Client: The target is TsaE, a tRNA threonylcarbamoyladenosine biosynthesis protein from Alphaproteobacteria: MANRELTLKLSDDAATAALGARLGAAARAGDVVALYGDLGAGKTTLARSLIRHLTGPETDVPSPTFTLVQTYSAPAFPLWHFDLYRLEHPGEVRELGLEEAVDGLALIEWPERLGSYLPAQRLEVRLSFDGAGRIARLVDFDDWSTRIDGDWPQSHE

The starting design is a 90-residue minibinder: SELEKRMDAQEAFLKDLEAKIAAAEGNEGGDKEAYEEMLKQAQEMLQELNRMRAEESKKGATGKQWRRMIRLAVMAAKLILRAGKLLAAQ

Backbone model:
Amino acid sequence: MANRELTLKLSDDAATAALGARLGAAARAGDVVALYGDLGAGKTTLARSLIRHLTGPETDVPSPTFTLVQTYSAPAFPLWHFDLYRLEHPGEVRELGLEEAVDGLALIEWPERLGSYLPAQRLEVRLSFDGAGRIARLVDFDDWSTRIDGDWPQSHE
Amino acid sequence: SELEKRMDAQEAFLKDLEAKIAAAEGNEGGDKEAYEEMLKQAQEMLQELNRMRAEESKKGATGKQWRRMIRLAVMAAKLILRAGKLLAAQ
């Protein structure tokens, strides 16, 4: 089945942060957001903005470089932030606590490391460089296309 | 080993903190200052565990040691959520 996609041009870091806040505003308990992109593509900017939208503008969102798991209390539901860049050993995925995240929002950086553990119902946000700016490709494996305004054509892939 | 002794101490701390949080969850009256301290302690332990994983990757920690460090970090993350919930109820 072809998934619906939305492509957005992000002219600067502020546009990336605005996308993060927009996703936070649309999020519901049980949601999964998977962030793809190379180092420096804007995943951390987007993640920080999404988290701060749900928890407050002063929330300390630590650097994800050494983080495999972080949690945040928000009024509506808890947030689980996974940054799997440093997931190095076989079997570690079973220890991450993904099953516990079902009551809230799971935000996953470097979701490639999950293999078959990646939740089937998700939004994929794929960030790539576009000169000085970025392109965000949102691929909907759930019902995000009904929550986020835009033109959501079906994927050709 | 020194890593295992460190993890033993971290685990003991987290189990004690979990017991304190569980006791607070069972009571109606709240002590906001105590809950703030529980949250702070859980947050600081998670930060320490995150730094420790980075350090130990350079020293060649075994897969078993890595999985234990991850389990301790998840335990700390759960306590952050539980303590946060206690505070939100104030």
């Amino acid at each position: 089945m072809a998934n619906r996609e939305l492509t957005l041009k992000l002219s600067d870091d502020a546009a990336t942060a605005a996308l993060g806040a927009r996703l936070g505003a649309a999020a519901r308990a049980g949601d999964v957001v998977a962030l793809y992109g190379d180092l420096g593509a804007g995943k951390t900017t987007l993640a920080r903005s999404l988290i701060r939208h749900l928890t407050g503008p002063e929330t300390d969102v630590p650097s994800p470089t050494f983080t495999l798991v972080q949690t945040y209390s928000a009024p509506a539901f808890p947030l689980w932030h996974f940054d799997l860049y440093r997931l190095e050993h076989p079997g570690e995925v079973r220890e991450l606590g993904l099953e516990e995240a079902v009551d809230g929002l799971a935000l996953i950086e470097w979701p490639e490391r999950l293999g078959s553990y990646l939740p089937a119902q998700r939004l994929e946000v794929r960030l790539s460089f576009d000169g000085a700016g970025r392109i965000a490709r949102l691929v909907d494996f759930d019902d995000w296309s009904t929550r986020i305004d835009g033109d959501w054509p079906q994927s050709h892939e | 080993s020194e890593l295992e002794k460190r993890m033993d101490a971290q685990e003991a701390f987290l189990k004690d903190l979990e017991a304190k949080i569980a006791a607070a969850e069972g009571n109606e009256g709240g002590d906001k200052e105590a809950y703030e301290e529980m949250l702070k302690q859980a947050q600081e332990m998670l930060q320490e565990l995150n730094r420790m994983r980075a350090e130990e990757s350079k020293k060649g920690a075994t897969g078993k040691q890595w999985r234990r460090m991850i389990r301790l970090a998840v335990m700390a993350a759960k306590l952050i959520l539980r303590a946060g919930k206690l505070l939100a109820a104030q």

How does it sit?

Consultant: On binder helix 2, L46 meets target Q70, R53 meets F66 and L68, and A54 meets F66. On helix 3, R67, I70, R71 and V74 cover the target helix bearing E92, E95 and L96, while binder A77, K78 and L81 lie across the strands around target T71 and W80. Every structure is computed, and every effect reflects a model's assessment of the interface rather than a measurement.

Client: What happens with R53->M and L81->A together?

Consultant: R53 hydrogen-bonds to the target's F66 backbone, and L81 nestles among target T71, Y72, P78 and W80. The mutant is predicted to bind more weakly. M53 rests against target F66 and T67, but A81 hardly reaches its neighbours. Lost hydrophobic contact is a plausible cause, though neither mutation is isolated.

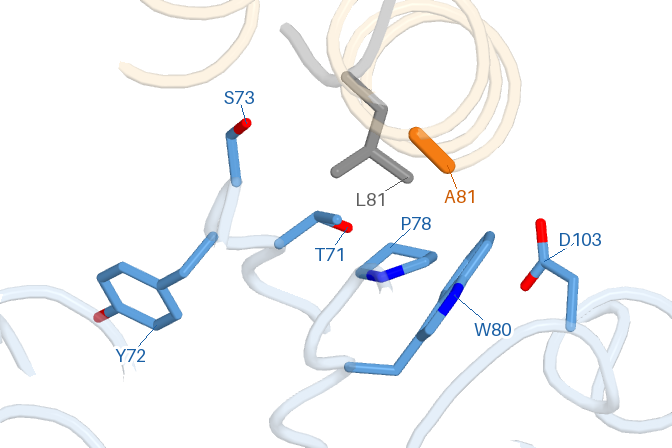
Binder L81->A near target T71, Y72, P78 and W80, with the old side chain gray, the new orange and the target blue. Only one of the repeated predictions is pictured each time, with dashes for its possible hydrogen bonds; some don't hold up in repeat predictions, and the text doesn't count them.

Client: And R51->E?

Consultant: R51, on helix 2, has no lasting target contact. The mutation is predicted to improve binding and is carried forward. E51 has none either, but binder N50 gains hydrogen bonds to the backbone of target L68 and V69, suggesting an indirect effect on how the helix sits.

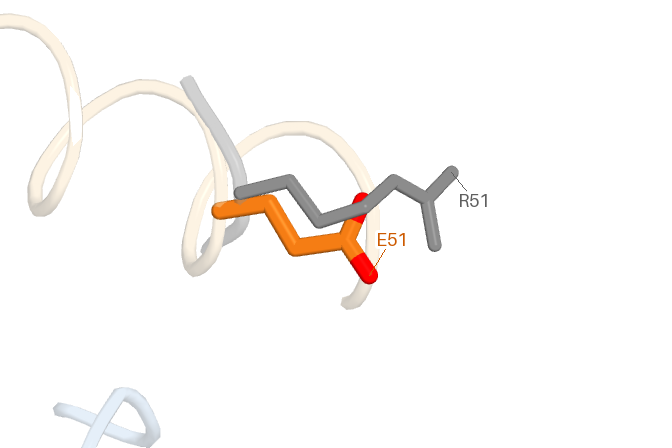
Binder R51->E, with no target residue close enough to draw.

Client: What about its neighbour, N50->D?

Consultant: Besides making those bonds, N50 touches target T67. This mutant is predicted to bind far more weakly than the best design so far. D50 loses steady contact and the pose shifts, perhaps because aspartate's side chain cannot donate a hydrogen bond as asparagine's does.

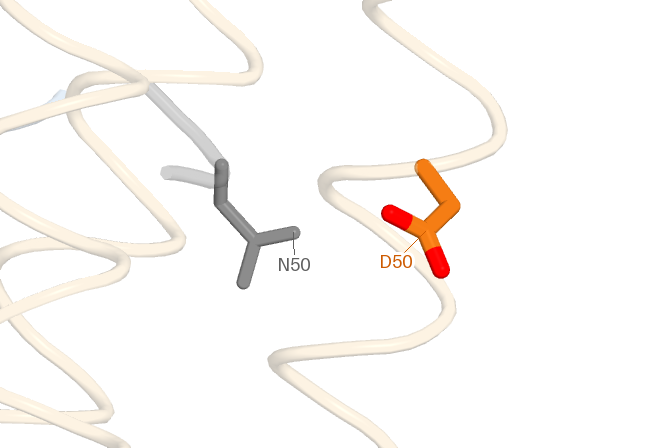
Binder N50->D, with the old binder overlaid on the new pose and no target residue near enough to draw.

Client: How does A77->I fare?

Consultant: A77, on helix 3, lies against target T71 and bonds to it through its own backbone. The mutation is predicted to impair binding greatly. No reliable pose emerges; isoleucine may be too bulky for such a close approach.

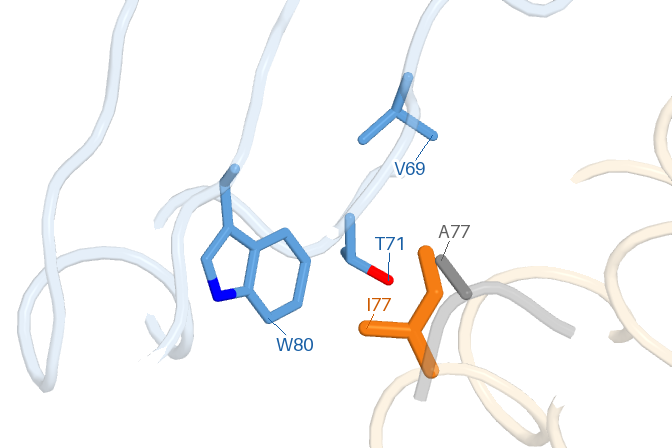
Binder A77->I with target V69, T71 and W80.

Client: What of A54->Q with I80->H?

Consultant: A54 touches target F66, while I80, on helix 3, grazes target Q70, T71 and S73. The pair is predicted to bind much more weakly. The binder sits differently, with Q54 at target P62 and Q70, and H80 bonding to the backbone of target A74 and F77. Either polar replacement could be responsible.

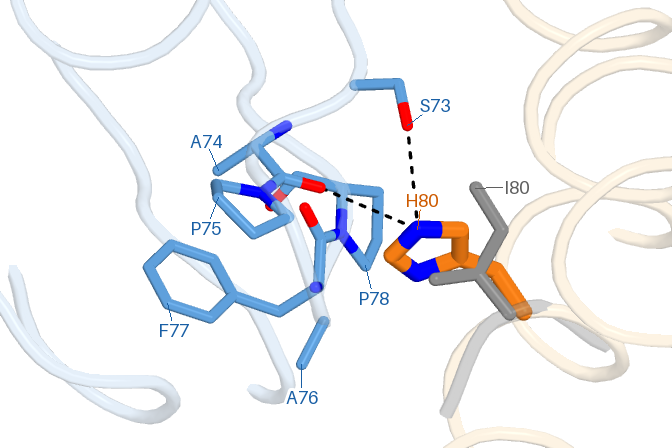
Binder I80->H near target A74, A76, F77 and P78, with the old binder overlaid on the new pose.

Client: And A77->V?

Consultant: This again replaces the alanine against target T71, and the mutant is predicted to bind far more weakly. Its placement is uncertain, suggesting that even a small branched side chain crowds this spot.

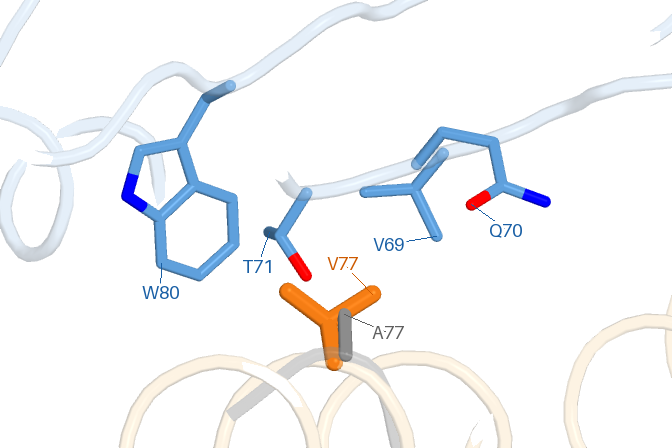
Binder A77->V overlaid on the earlier pose, with target V69, Q70, T71 and W80.

Client: What does N50->V do?

Consultant: It removes the amide that bonds to target L68 and V69, and is predicted to impair binding. V50 leans on target F66 instead. As with aspartate, the likely cost is lost hydrogen bonding to the target backbone.

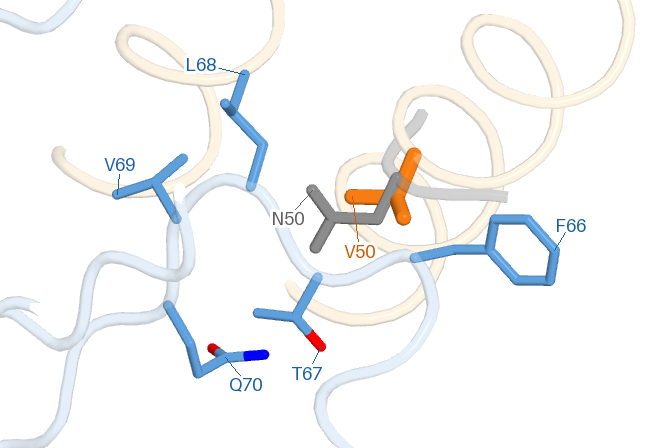
Binder N50->V beside target F66, T67, L68 and V69.

Client: How about I80->M?

Consultant: I80 only brushes target Q70, T71 and S73. The mutant is predicted to bind more weakly. M80 skims T71, the pose shifts, and binder L46 and N50 lose contacts. The light contacts at position 80 do not explain that.

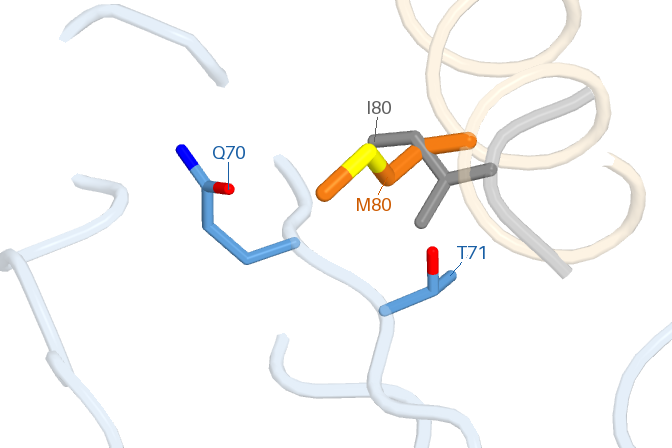
Binder I80->M with target Q70 and T71.

Client: And L81->Y?

Consultant: L81 occupies the patch formed by target T71, Y72, P78 and W80. Tyrosine is predicted to impair binding severely, leaving no dependable pose. Its larger, rigid ring probably cannot fit where leucine does.

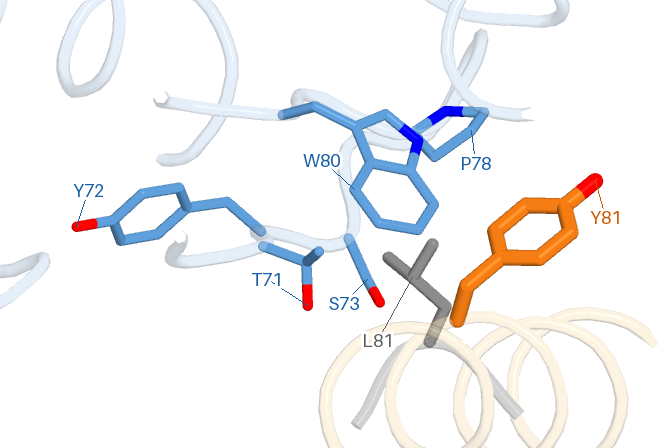
Binder L81->Y among target T71, Y72, P78 and W80.

Client: What is the prediction for A77->H?

Consultant: Alanine offers just a methyl side chain beside target T71. The mutant is predicted to bind much more weakly. H77 hydrogen-bonds to target V69 and T71, but binder L46 loses its contacts with V69 and Q70, and N50 its bond to L68. All three replacements suggest that bulk here disturbs the surrounding fit.

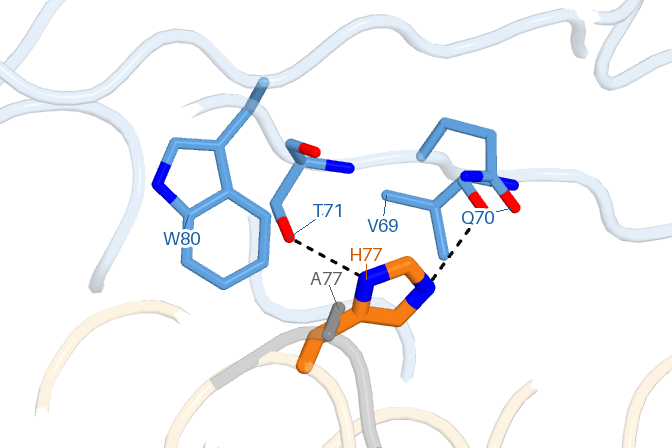
Binder A77->H with target V69, Q70, T71 and W80.

Client: What about R53->F with W66->R?

Consultant: In the best design so far, R53 touches target L68, bonds to the R86 backbone and pairs with E92. Binder W66, on helix 3, also bonds to E92. Together the mutations are predicted to improve binding, and both are kept. F53 lies against target F66 and T67, while R66 bonds to the R86 backbone and forms salt bridges with E88 and E92. A positive charge plausibly suits that acidic patch, though the credit cannot be divided.

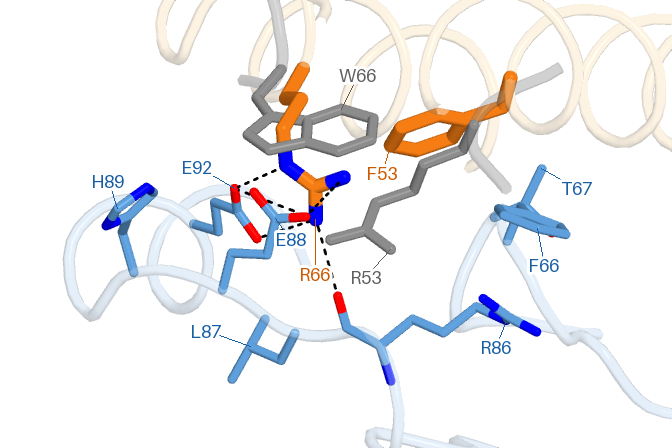
Binder W66->R and R53->F with target F66, T67, R86, E88 and E92.

Client: And R66->K on that design?

Consultant: R66 engages target R86, E88 and E92. Lysine is predicted to impair binding greatly. K66 merely grazes E88, so charge alone seems insufficient; arginine's broad guanidinium group can bond to several partners at once.

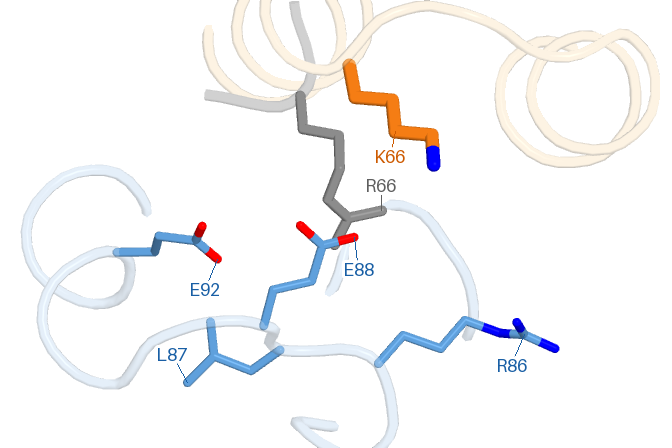
Binder R66->K near target R86, E88 and E92.

Client: How does A73->I do?

Consultant: A73, on helix 3, touches target T67. The mutant is predicted to bind more tightly and becomes the best design so far. I73 reaches target L68 and V69, binder N50 regains the bonds to their backbone that it lost with the previous kept pair, and F53 meets L68. The larger hydrophobic side chain probably fills spare room.

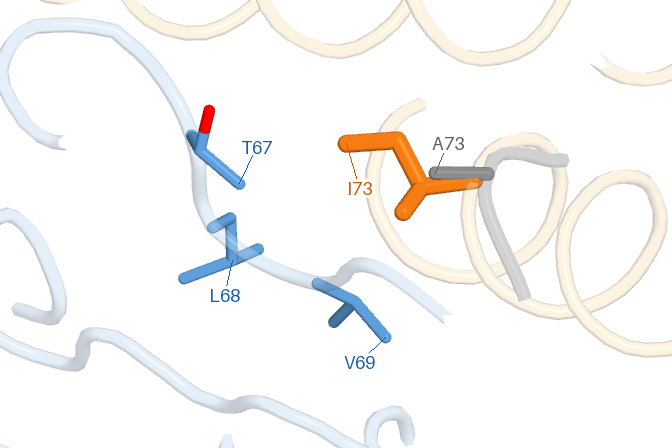
Binder A73->I with target T67, L68 and V69.

Client: What of R66->Y?

Consultant: This replaces the arginine bridging target E88 and E92, and is predicted to impair binding sharply. The binder adopts another pose, with Y66 bonding to the target's T67 backbone and touching L96. Neutral tyrosine presumably cannot hold the acidic patch.

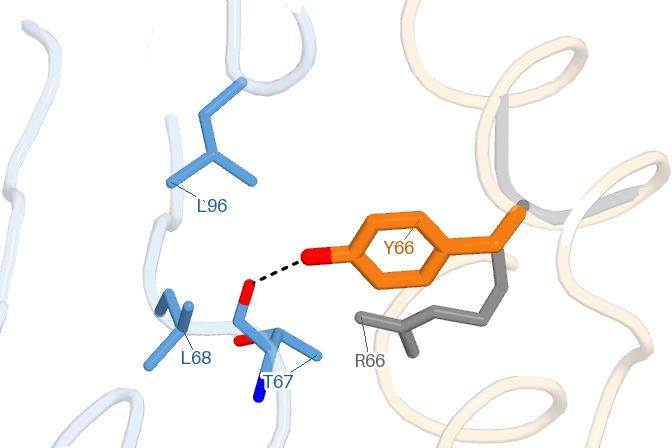
Binder R66->Y near target T67, L68 and L96, with the old binder overlaid on the new pose.

Client: And E51->Y with A54->Y?

Consultant: E51 now brushes target F66, and A54 touches F66 and R86. Predicted binding is about the same, so neither is kept. Both tyrosines meet F66, and Y54 still meets R86, but the added aromatic surface apparently brings no net benefit.

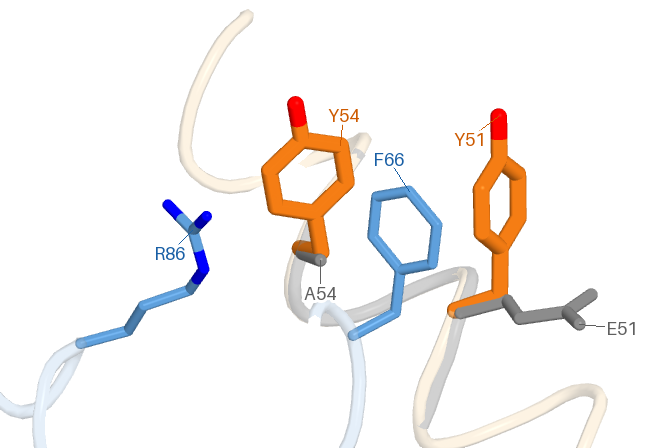
Binder A54->Y and E51->Y with target F66 and R86.

Client: What happens with R66->K and K78->R together?

Consultant: R66 holds target R86, E88 and E92, while K78 lies on target W80 and pairs with E100. The mutant is predicted to bind more weakly. K66 has no lasting contact, and R78 keeps the salt bridge but leaves W80. The earlier lysine mutant points to position 66, while the effect of K78->R remains unresolved.

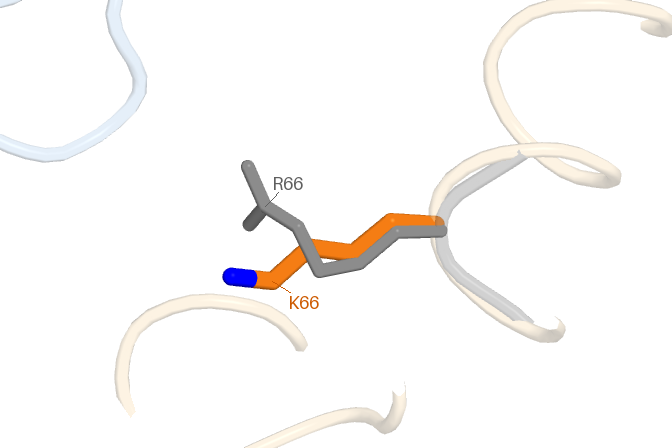
Binder R66->K, with the old binder overlaid on the new pose and no target residue within drawing range.

Client: How about I70->L?

Consultant: I70 sits among target L68, E92, E95 and L96. Binding is predicted to be essentially unchanged, and isoleucine stays. L70 retains all but L96, so a similarly sized hydrophobic residue seems adequate.

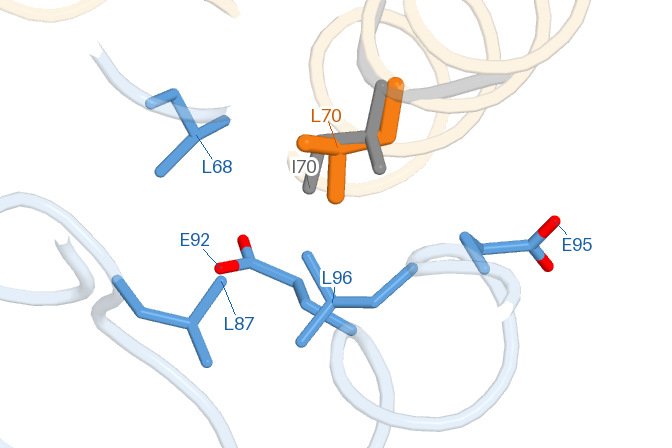
Binder I70->L with target L68, E92, E95 and L96.

Client: And L46->V?

Consultant: L46 rests against target Q70. The mutant is predicted to bind about as tightly, and leucine stays. V46 only skims target V69 and Q70, suggesting that close contact here matters little.

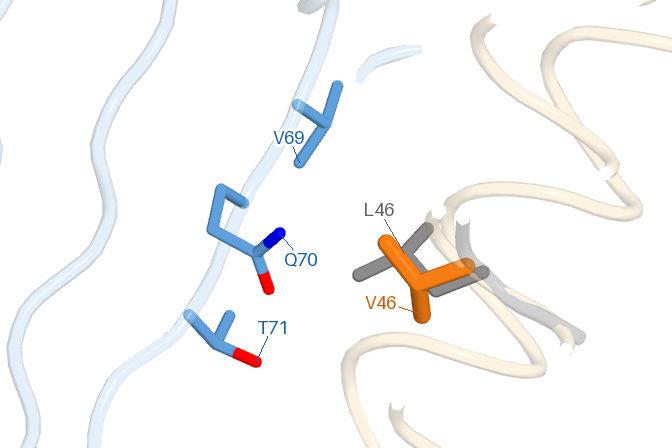
Binder L46->V near target V69, Q70 and T71.

Client: Which design is best overall?

Consultant: The one carrying R51->E, R53->F, W66->R and A73->I, which has a confidently modelled interface and is predicted to bind far more tightly than the start: SELEKRMDAQEAFLKDLEAKIAAAEGNEGGDKEAYEEMLKQAQEMLQELNEMFAEESKKGATGKQRRRMIRLIVMAAKLILRAGKLLAAQ

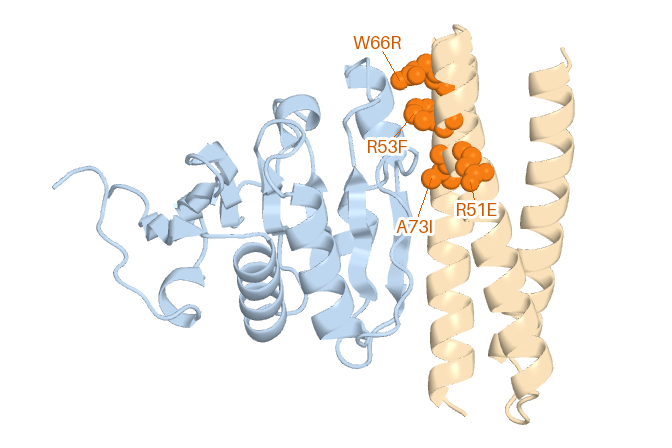
The whole final complex, with the target pale blue, the binder pale orange and side chains that differ from the start as orange spheres.

Client: What does this target want from a binder?

Consultant: The predictions favor arginine at binder position 66 for target E88 and E92, asparagine at 50 for the backbone of L68 and V69, and isoleucine at 73 against those same residues. Along the target strands, they favor a small alanine at binder 77, isoleucine at 80 and leucine at 81. Binder E51 seems to help indirectly, and F53 is supported only alongside R66. Binder R71 and K78 form modelled salt bridges with target E95 and E100, though neither is tested alone.

Leucine at 70, valine at 46 and paired tyrosines at 51 and 54 appear tolerated. The predictions argue against enlarging position 77, placing tyrosine at 81 or methionine at 80, and giving up the hydrogen bonding of N50 or R66, even when lysine preserves the latter's charge.